The target is a Streptomyces protein of the carboxymuconolactone decarboxylase family. Its binding site combines a largely hydrophobic patch on its helices with a neighboring loop, and has charged residues around the rim.

Target sequence: MSEPRIAALPAGLLPPEIVRLLPDIPDPQQRSGINLLRTLAQHPGLAVAHYPLSIFLLFEGEVPPRDRELAILRTAALTGADYIWGHHSRIGRDSGLTDHDFTALISGPDDPHWSPFESSLIRAADQIHHDNSIDKEAWNALGKRYSNQQLIELLFVVGHYQLISYVTNSIGITLDPGLPFLPT

Starting design, an 89-residue minibinder: MSLSEQYQKRLEEYALILFPKDTEKSRERRAKIKSIFQSKNIEQQEKFVKLVKQKAGQKLYFIKMTGVPDNDALNQSYFNEIEEEAKKL

This is the structural model for those sequences.
């Protein structure tokens, strides 16, 4: 049992502006959202400002869902973010990721499992994490397939999940039930 | 294809994402969304397509993150929001 440094608010104590982000369904436990949202609800204005970005990056963007999840899961592996890994393992499988993909994500961009493009994608996530930028070779490789909109979006995807890693790791946000931990 | 017809094709994609089941309720919700769209002028149609797209994204995010099943209560909630917001267009 972990004890987060900042508690997630219970469903009955969510501020009204947080409740308005959630569907109006009868079961208050179901409408309370995930632990990340209920923790950020301690700062309602920030949570409200942040929530649409999370939706956009996952469901309104132009980066292919497989590529997006590879970048997110690699970021989670590099940051040790069990919270992100747990949620995005499930979402990743829904986007077609396989056990071989997960093994290769732990191994890194040089794993022979990756296509040349996918290797460049994983390398870009590593470079953002380690160097705060993508080098010219990786950038050019991504640009052969991605538009400028997709390149900007990829930076936001990786950067956003590095941000969420800082939040979830520093607070110790409890992983929501039924989700896998990062492999050890 | 006219601009309105392009908007309608996008709308129908998003409505199917929102209410994907082959049930009477889902078909009625998709049909009502199409009816609302058809009652609007071209500027309102563009805004309405964006609204329905946003609700589809909100629903996908909610069910994927929480594991709450795609049930009638959830769908009625999003449908009610679409109807209320459409009145403001």
């Amino acid at each position: 049992m972990s004890e987060p440094r900042i508690a997630a608010l219970p469903a009955g104590l969510l501020p009204p502006e947080i409740v308005r982000l959630l569907p109006d369904i009868p079961d208050p436990q179901q409408r309370s959202g995930i632990n990340l949202l209920r923790t950020l609800a301690q700062h309602p204005g920030l949570a409200v400002a942040h929530y649409p970005l999370s939706i956009f990056l996952l469901f309104e963007g132009e980066v292919p869902p497989r590529d997006r999840e590879l970048a997110i899961l690699r970021t989670a592996a590099l940051t040790g973010a069990d919270y992100i890994w747990g949620h995005h393992s499930r979402i990743g499988r829904d986007s077609g990721l396989t056990d071989h993909d997960f093994t290769a994500l732990i191994s890194g961009p040089d794993d022979p499992h990756w296509s040349p493009f996918e290797s460049s994608l994983i390398r870009a996530a590593d470079q953002i994490h380690h160097d705060n930028s993508i080098d010219k070779e990786a950038w050019n490789a991504l640009g052969k397939r991605y538009s400028n909109q997709q390149l900007i979006e990829l930076l936001f995807v990786v950067g956003h999940y590095q941000l969420i890693s800082y939040v979830t790791n520093s607070i110790g946000i409890t992983l929501d039930p039924g989700l896998p931990f990062l492999p050890t | 294809m006219s601009l309105s017809e392009q908007y309608q094709k996008r709308l129908e994609e998003y409505a199917l994402i929102l209410f994907p089941k082959d049930t009477e309720k889902s078909r009625e919700r998709r049909a009502k969304i199409k009816s609302i769209f058809q009652s609007k002028n071209i500027e309102q149609q563009e805004k309405f397509v964006k609204l329905v797209k946003q609700k589809a994204g909100q629903k996908l995010y909610f069910i994927k993150m929480t594991g709450v099943p795609d049930n009638d209560a959830l769908n009625q909630s999003y449908f009610n929001e679409i109807e209320e917001e459409a009145k403001k267009l």

The binder lays its third helix across the patch, which includes target Tyr51, Ile55, Leu58, Phe59 and Ile91, while its fourth helix meets the target loop around Pro23. All structures here are computed, and every statement about binding is a prediction from a modeled interface rather than a measurement.

Each mutant makes substitutions in the incumbent, the best binder design so far, which at first is the starting design.

## Mutant 1

What does p.Lys53Leu + p.Leu60His + p.Phe62Leu do? Binder Lys53 grazes target Glu60, binder Leu60 rests on target Phe59, and binder Phe62 nestles among target Leu22, Pro23, Ile25 and Arg31.

The mutant is expected to be a much weaker binder, and it cannot be placed reliably on the target. Leucine may be too small to replace the ring at position 62, although the three effects cannot be separated.

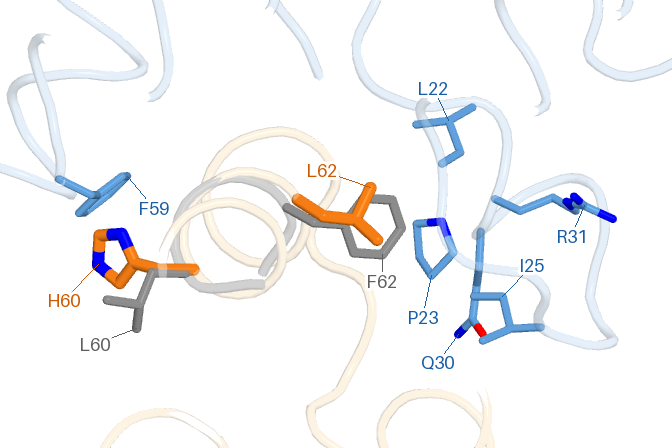
The p.Phe62Leu and p.Leu60His substitutions are overlaid on the incumbent's pose, with old side chains gray, new ones orange, and target Leu22, Pro23, Ile25, Arg31 and Phe59 blue. In every panel, a dashed line is a polar contact in that particular model; the text counts only contacts that most of the models share.

## Mutant 2

Binder Phe62 and Tyr78 both lean on Pro23 in the target loop. How does p.Phe62His + p.Tyr78Leu fare?

It is predicted to destabilize the complex severely, leaving no trustworthy binding arrangement. Aromatic rings stack well against proline, so making one more polar and removing the other plausibly loosens the hold on this loop.

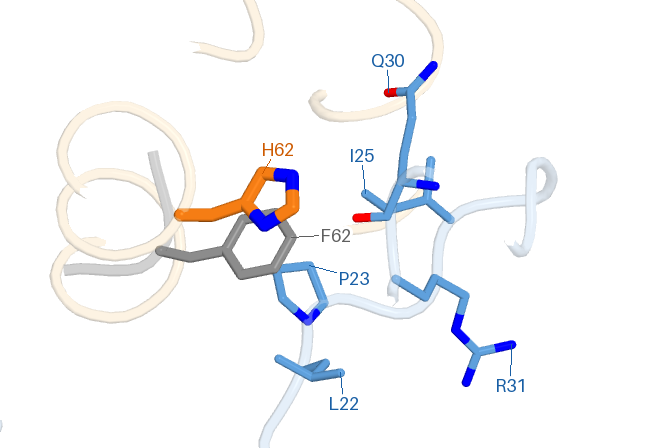
The p.Phe62His substitution is shown with target Leu22, Pro23, Ile25, Gln30 and Arg31.

## Mutant 3

What follows from p.Leu60Lys + p.Met65Glu + p.Ser77Arg? Binder Leu60 touches target Phe59, binder Met65 lies against target Ile34, His87 and Ile91, and binder Ser77 hydrogen-bonds to the backbone of target Asp24.

A far weaker binder is expected, with its position on the target unresolved. All three substitutions introduce charge, and glutamate in the largely nonpolar surroundings of position 65 seems especially costly.

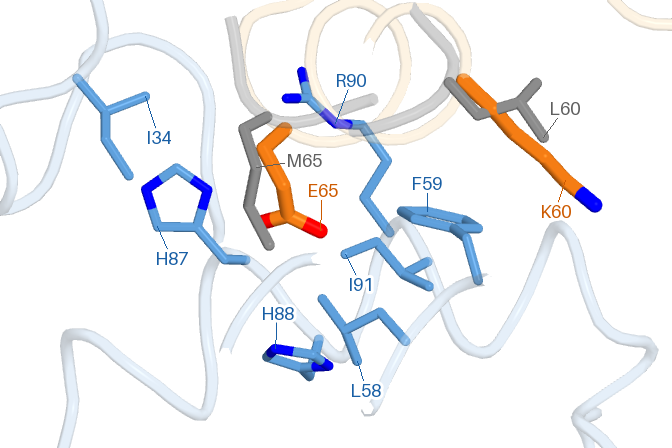
Overlaid on the incumbent's pose, p.Met65Glu and p.Leu60Lys appear with target Ile34, Phe59, His87 and Ile91.

## Mutant 4

Binder Tyr61 contacts target Tyr51, Ser54, Ile55, Leu58 and Phe59, while binder Phe62 meets the target loop and binder Met65 reaches target His87. What is the effect of p.Tyr61Phe + p.Phe62Leu + p.Met65Phe?

The combination is predicted to destabilize the complex greatly, and no dependable contacts emerge. All three new residues are hydrophobic, which suggests that shape matters too. Leucine at position 62, shared with mutant 1, is one suspect.

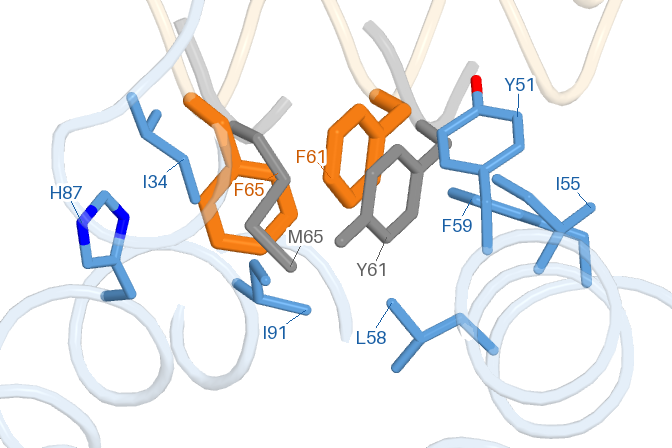
Target Ile34, Tyr51, Ile55, Leu58, Phe59 and His87 are drawn around p.Tyr61Phe and p.Met65Phe.

## Mutant 5

How does the design respond to p.Tyr61Leu + p.Leu74Glu + p.Ser77Gly? Binder Tyr61 covers the helical patch, binder Leu74 touches target Pro23 and Ile25, and binder Ser77 bonds to target Asp24.

This mutant is expected to be a much weaker binder and has no convincing docked position. Charge at a nonpolar contact, a helix loosened by glycine and a shorter reach at position 61 could each contribute.

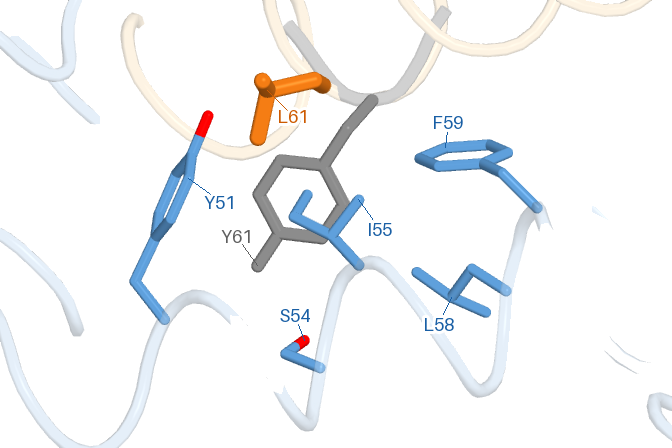
The p.Tyr61Leu substitution is shown beside target Tyr51, Ser54, Ile55, Leu58 and Phe59.

## Mutant 6

Binder Gln54 only brushes target Glu60, binder Met65 contacts target Ile34, His87 and Ile91, and binder Glu81 has no lasting partner on the target. What comes of p.Gln54Met + p.Met65Phe + p.Glu81Arg?

The result is expected to be a stronger binder and becomes the incumbent. Binder Phe65 keeps methionine's contacts, including a backbone hydrogen bond to target Arg90, and adds target Leu58. Binder Arg81 hydrogen-bonds to the backbone of target Val19, Arg20 and Leu22, while binder Met54 makes no persistent contact.

Elsewhere, binder Lys53 gains a salt bridge to target Glu60, binder Lys64 reaches target Ile91, and binder Phe62 loses target Ile25. Fuller packing by the ring and arginine's bonds to backbone carbonyls are both plausible causes, but neither is isolated.

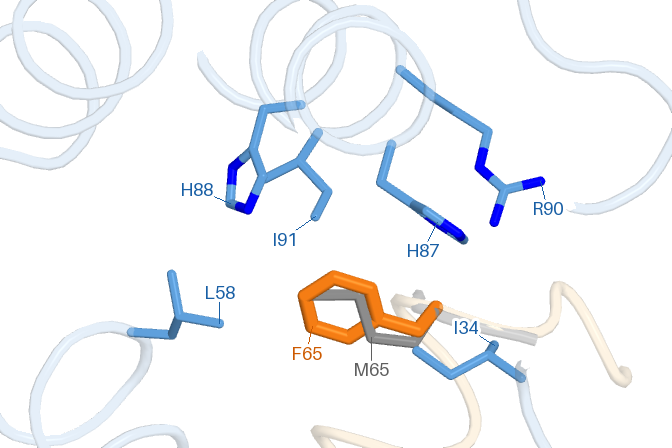
The p.Met65Phe substitution sits among target Ile34, Leu58, His87, His88, Arg90 and Ile91.

## Mutant 7

What happens with p.Phe62Arg + p.Lys64Gly? Binder Phe62 touches target Leu22, Pro23 and Arg31. Binder Lys64 lies along target Phe59 and Ile91 and forms a salt bridge with target Asp94.

The pair is predicted to destabilize the complex sharply, and the binder's placement becomes uncertain. Arginine may be repelled by target Arg31, while glycine gives up side-chain packing and tends to weaken helices.

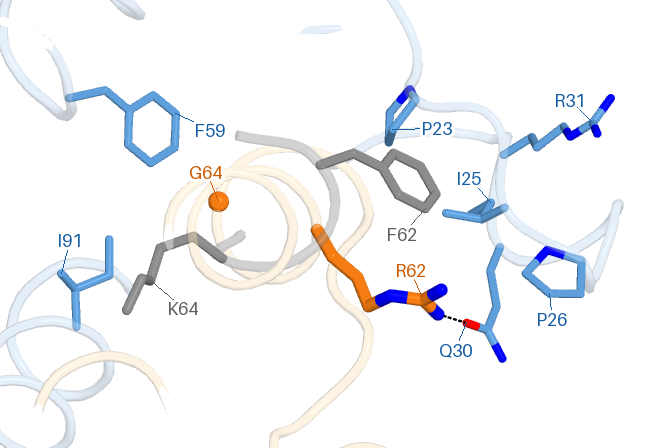
The p.Phe62Arg and p.Lys64Gly substitutions appear with target Pro23, Ile25, Arg31, Phe59 and Ile91.

## Mutant 8

Binder Lys53 pairs with target Glu60, binder Phe65 spans target Ile34, Leu58, His87 and Ile91, and binder Glu85 skims target Arg20. Where does p.Lys53Leu + p.Phe65Leu + p.Glu85Lys lead?

A much weaker binder is expected. Binder Leu65 keeps the backbone bond to target Arg90 but packs only against target Ile34. The salt bridge from position 53 disappears, binder Lys85 finds no regular partner, and binder Arg81 loses its bond to target Val19. An underfilled pocket and the missing charge pair probably share the blame.

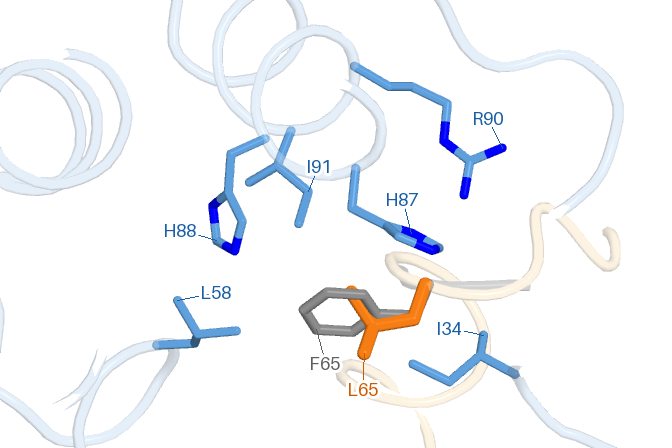
Target Ile34, Leu58, His87, Arg90 and Ile91 surround p.Phe65Leu.

## Mutant 9

What does p.Lys55Phe + p.Tyr61Phe + p.Lys64Gly change? Binder Lys55 hydrogen-bonds to the backbone of target Arg20, binder Tyr61 sits on the helical patch, and binder Lys64 engages target Phe59, Ile91 and Asp94.

These substitutions are predicted to destabilize the complex greatly. Binder Phe61 retains tyrosine's partners, but binder Phe55 makes no stable contact and binder Gly64 keeps only its backbone bond to target Arg90. Binder Arg81 also lets go of target Val19, though binder Lys53 gains packing against target Glu60. The lost lysines look more responsible than the lost hydroxyl.

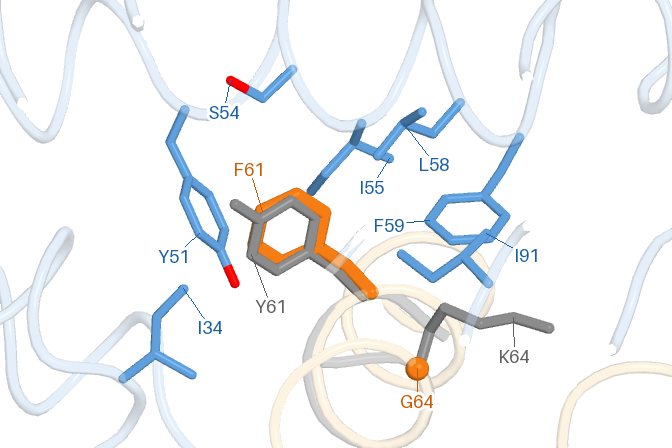
The p.Tyr61Phe and p.Lys64Gly substitutions are drawn with target Tyr51, Ile55, Leu58, Phe59 and Ile91.

## Mutant 10

Binder Leu60 rests on target Phe59 and binder Phe62 on the target loop, whereas Pro69, in a binder loop, has no consistent target contact. How does p.Leu60Phe + p.Phe62Ile + p.Pro69Leu perform?

It is expected to be a far weaker binder, with no reliable bound model. Branched isoleucine may be a poor stand-in for a flat ring, though added bulk at position 60 or a floppier binder loop could also matter.

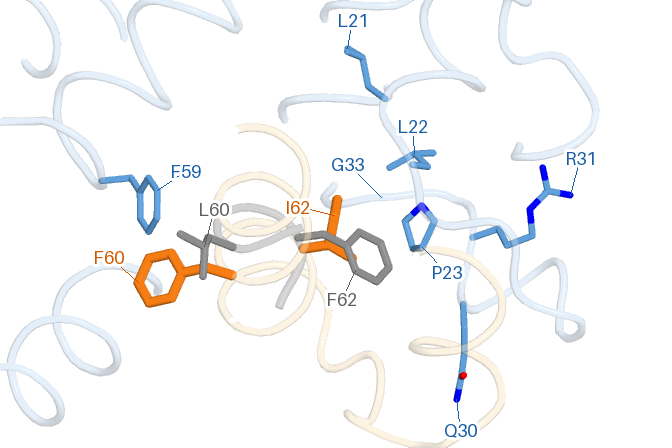
Target Leu22, Pro23, Gln30, Arg31 and Phe59 are shown near p.Phe62Ile and p.Leu60Phe.

## Mutant 11

What results from p.Gln58Met + p.Lys64Gln + p.Arg81Gln? In the incumbent, binder Gln58 touches target Leu21, binder Lys64 meets target Phe59, Ile91 and Asp94, and binder Arg81 bonds to target Val19, Arg20 and Leu22.

Predicted binding is essentially unchanged, so the incumbent stays. Binder Gln64 keeps the packing without the salt bridge, binder Gln81 bonds only to target Leu22, and binder Tyr61 loses target Ser54. In return, binder Met58 adds target Ile55, binder Phe62 adds target Ile25 and Gln30, and binder Val68 adds target Ile25. New packing may offset the lost polar interactions.

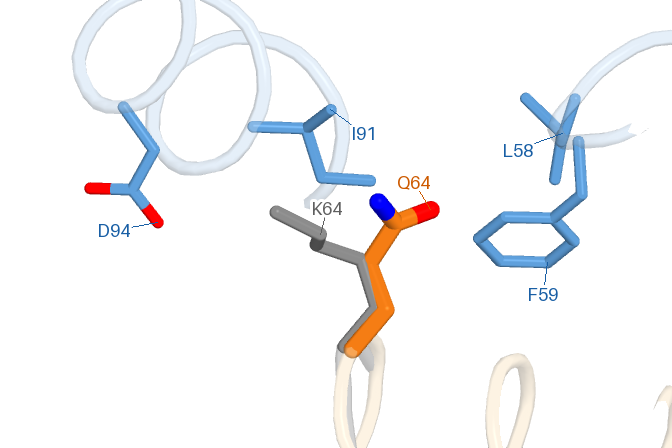
The p.Lys64Gln substitution appears beside target Leu58, Phe59, Ile91 and Asp94.

## Mutant 12

On the binder's third helix, Lys50 has no regular target partner, while Tyr61 contacts target Tyr51, Ser54, Ile55, Leu58 and Phe59. What does p.Lys50Asp + p.Tyr61Met bring?

The pair is predicted to stabilize the complex, and this mutant becomes the incumbent. Binder Met61 touches the same residues as tyrosine, binder Asp50 stays out of steady contact, and binder Phe62 gains target Ile25 and Gln30. Flexible methionine may let the helix settle more snugly, but an effect of the charge reversal cannot be excluded.

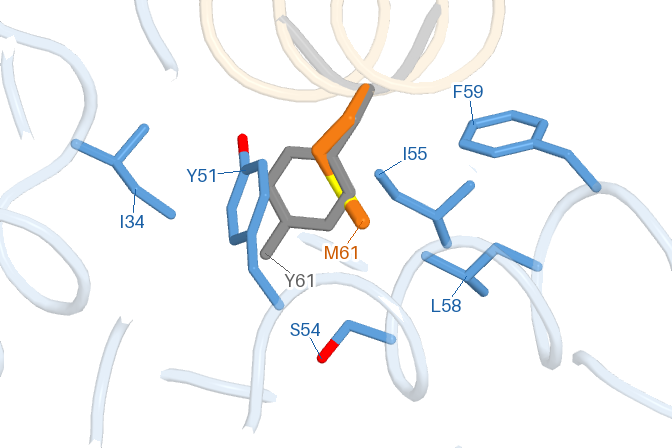
Target Ile34, Tyr51, Ser54, Ile55, Leu58 and Phe59 frame p.Tyr61Met.

## Mutant 13

What is the effect of p.Arg10Glu + p.Lys40Phe? Binder Arg10 lies in the first helix and binder Lys40 in a loop, neither in sustained contact with the target.

The mutant is expected to be a much weaker binder, and its docking is unresolved. Interface contacts do not explain this, though a disturbed binder fold is possible.

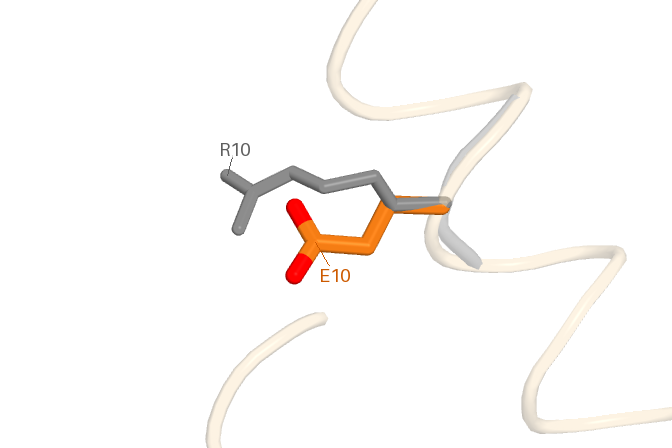
The p.Arg10Glu substitution is overlaid on the incumbent's pose, with no target residue near enough to draw.

## Mutant 14

Neither Tyr14 in the binder's first helix nor Asn75 in its fourth holds on to the target. How does p.Tyr14Arg + p.Asn75His compare?

The complex is predicted to be about as stable as before, and the incumbent is retained. Binder Arg14 just grazes target Glu60, apparently too lightly to matter, and binder His75 gains no lasting contact.

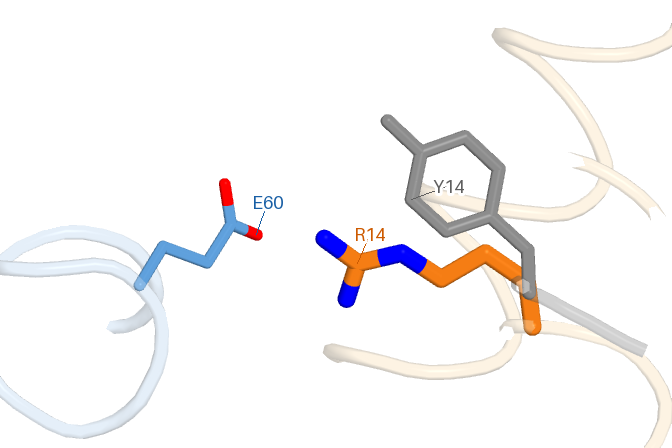
The p.Tyr14Arg substitution is shown with target Glu60.

## Mutant 15

What follows from p.Glu13Lys + p.Glu46Gln + p.Lys64Gln? Binder Glu13 and Glu46 lack persistent target contacts, and in this incumbent binder Lys64 simply lies against target Phe59 and Ile91.

The set is predicted to destabilize the complex severely, with no credible bound arrangement. Because mutant 11 tolerates glutamine at position 64, the glutamate substitutions or the changed background may be responsible. The contacts leave this open.

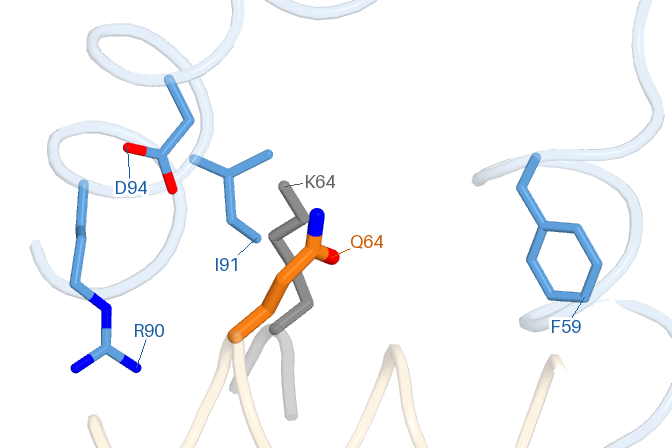
Target Phe59, Arg90, Ile91 and Asp94 are drawn around p.Lys64Gln.

## Mutant 16

Binder Thr66 sits against target Gly33, and binder Leu74 against target Pro23 and Ile25. What does p.Thr66Ser + p.Leu74Trp do?

A far weaker binder is expected, one that cannot be positioned with confidence. Tryptophan may crowd the target loop, while serine removes a methyl group from a close contact.

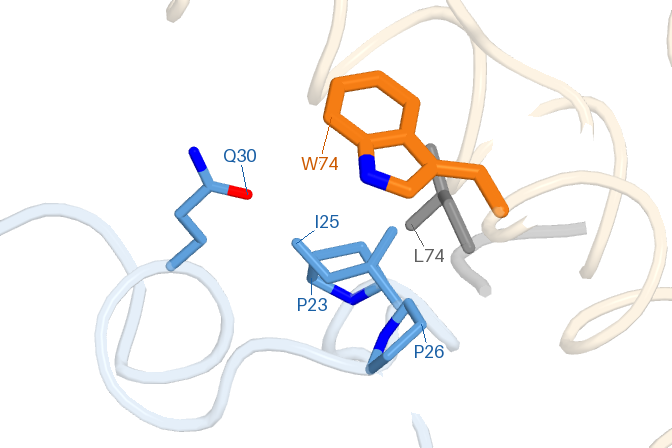
The p.Leu74Trp substitution appears with target Pro23, Ile25, Pro26 and Gln30.

## Mutant 17

How does p.Lys53Pro + p.Leu60Tyr fare? Binder Lys53 forms a salt bridge with target Glu60, and binder Leu60 leans on target Phe59.

It is predicted to destabilize the complex greatly and yields no dependable structure of the two together. Proline removes the charge and probably distorts the third helix, so tyrosine's own effect is unknown.

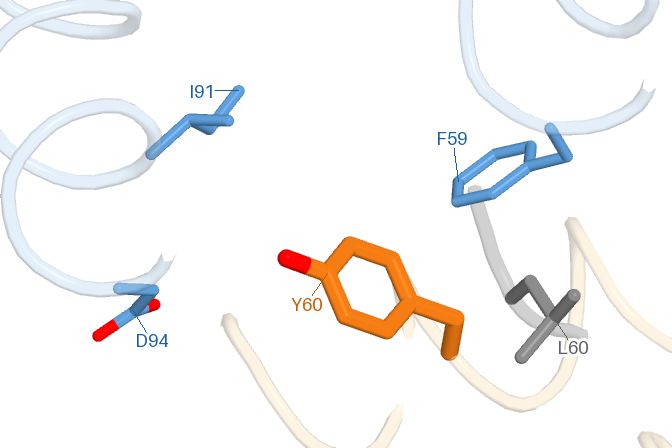
The p.Leu60Tyr substitution is drawn beside target Phe59, Ile91 and Asp94.

## The final design and what the target wants

The best design overall is mutant 12, which carries p.Lys50Asp + p.Gln54Met + p.Tyr61Met + p.Met65Phe + p.Glu81Arg and is expected to be a stronger binder than the starting design. Its interface is modeled with confidence.

Final sequence: MSLSEQYQKRLEEYALILFPKDTEKSRERRAKIKSIFQSKNIEQQEKFVDLVKMKAGQKLMFIKFTGVPDNDALNQSYFNRIEEEAKKL

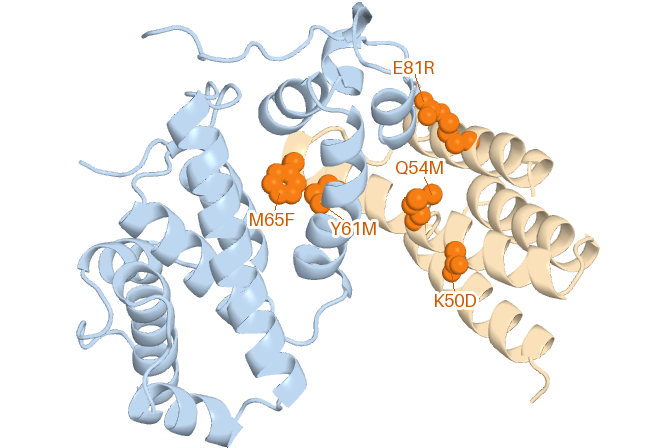
The whole final complex is shown with the target pale blue, the binder pale orange, and side chains that differ from the start as orange spheres.

The predictions favor a hydrophobic face on the binder's third helix: flexible Met61 on the patch around target Ile55, aromatic Phe62 against the loop at target Pro23, and aromatic Phe65 between target Ile34, Leu58, His87 and Ile91. Binder Leu60 and a long side chain at position 64 cover target Phe59, where packing appears to matter more than the nearby salt bridge to target Asp94.

Around this core, the favored design holds the target loop with binder Leu74, Ser77 and Tyr78. Binder Lys55 and Arg81 donate hydrogen bonds to the target backbone around Arg20, and binder Lys53 pairs with target Glu60.

The predictions argue against replacing binder Phe62, placing leucine or glutamate at position 65, adding charge or bulk at positions 60 and 74, and putting glycine or proline into the contact helices. Positions away from the interface are not automatically safe to change. Since every mutant combines substitutions, each of these preferences remains an inference.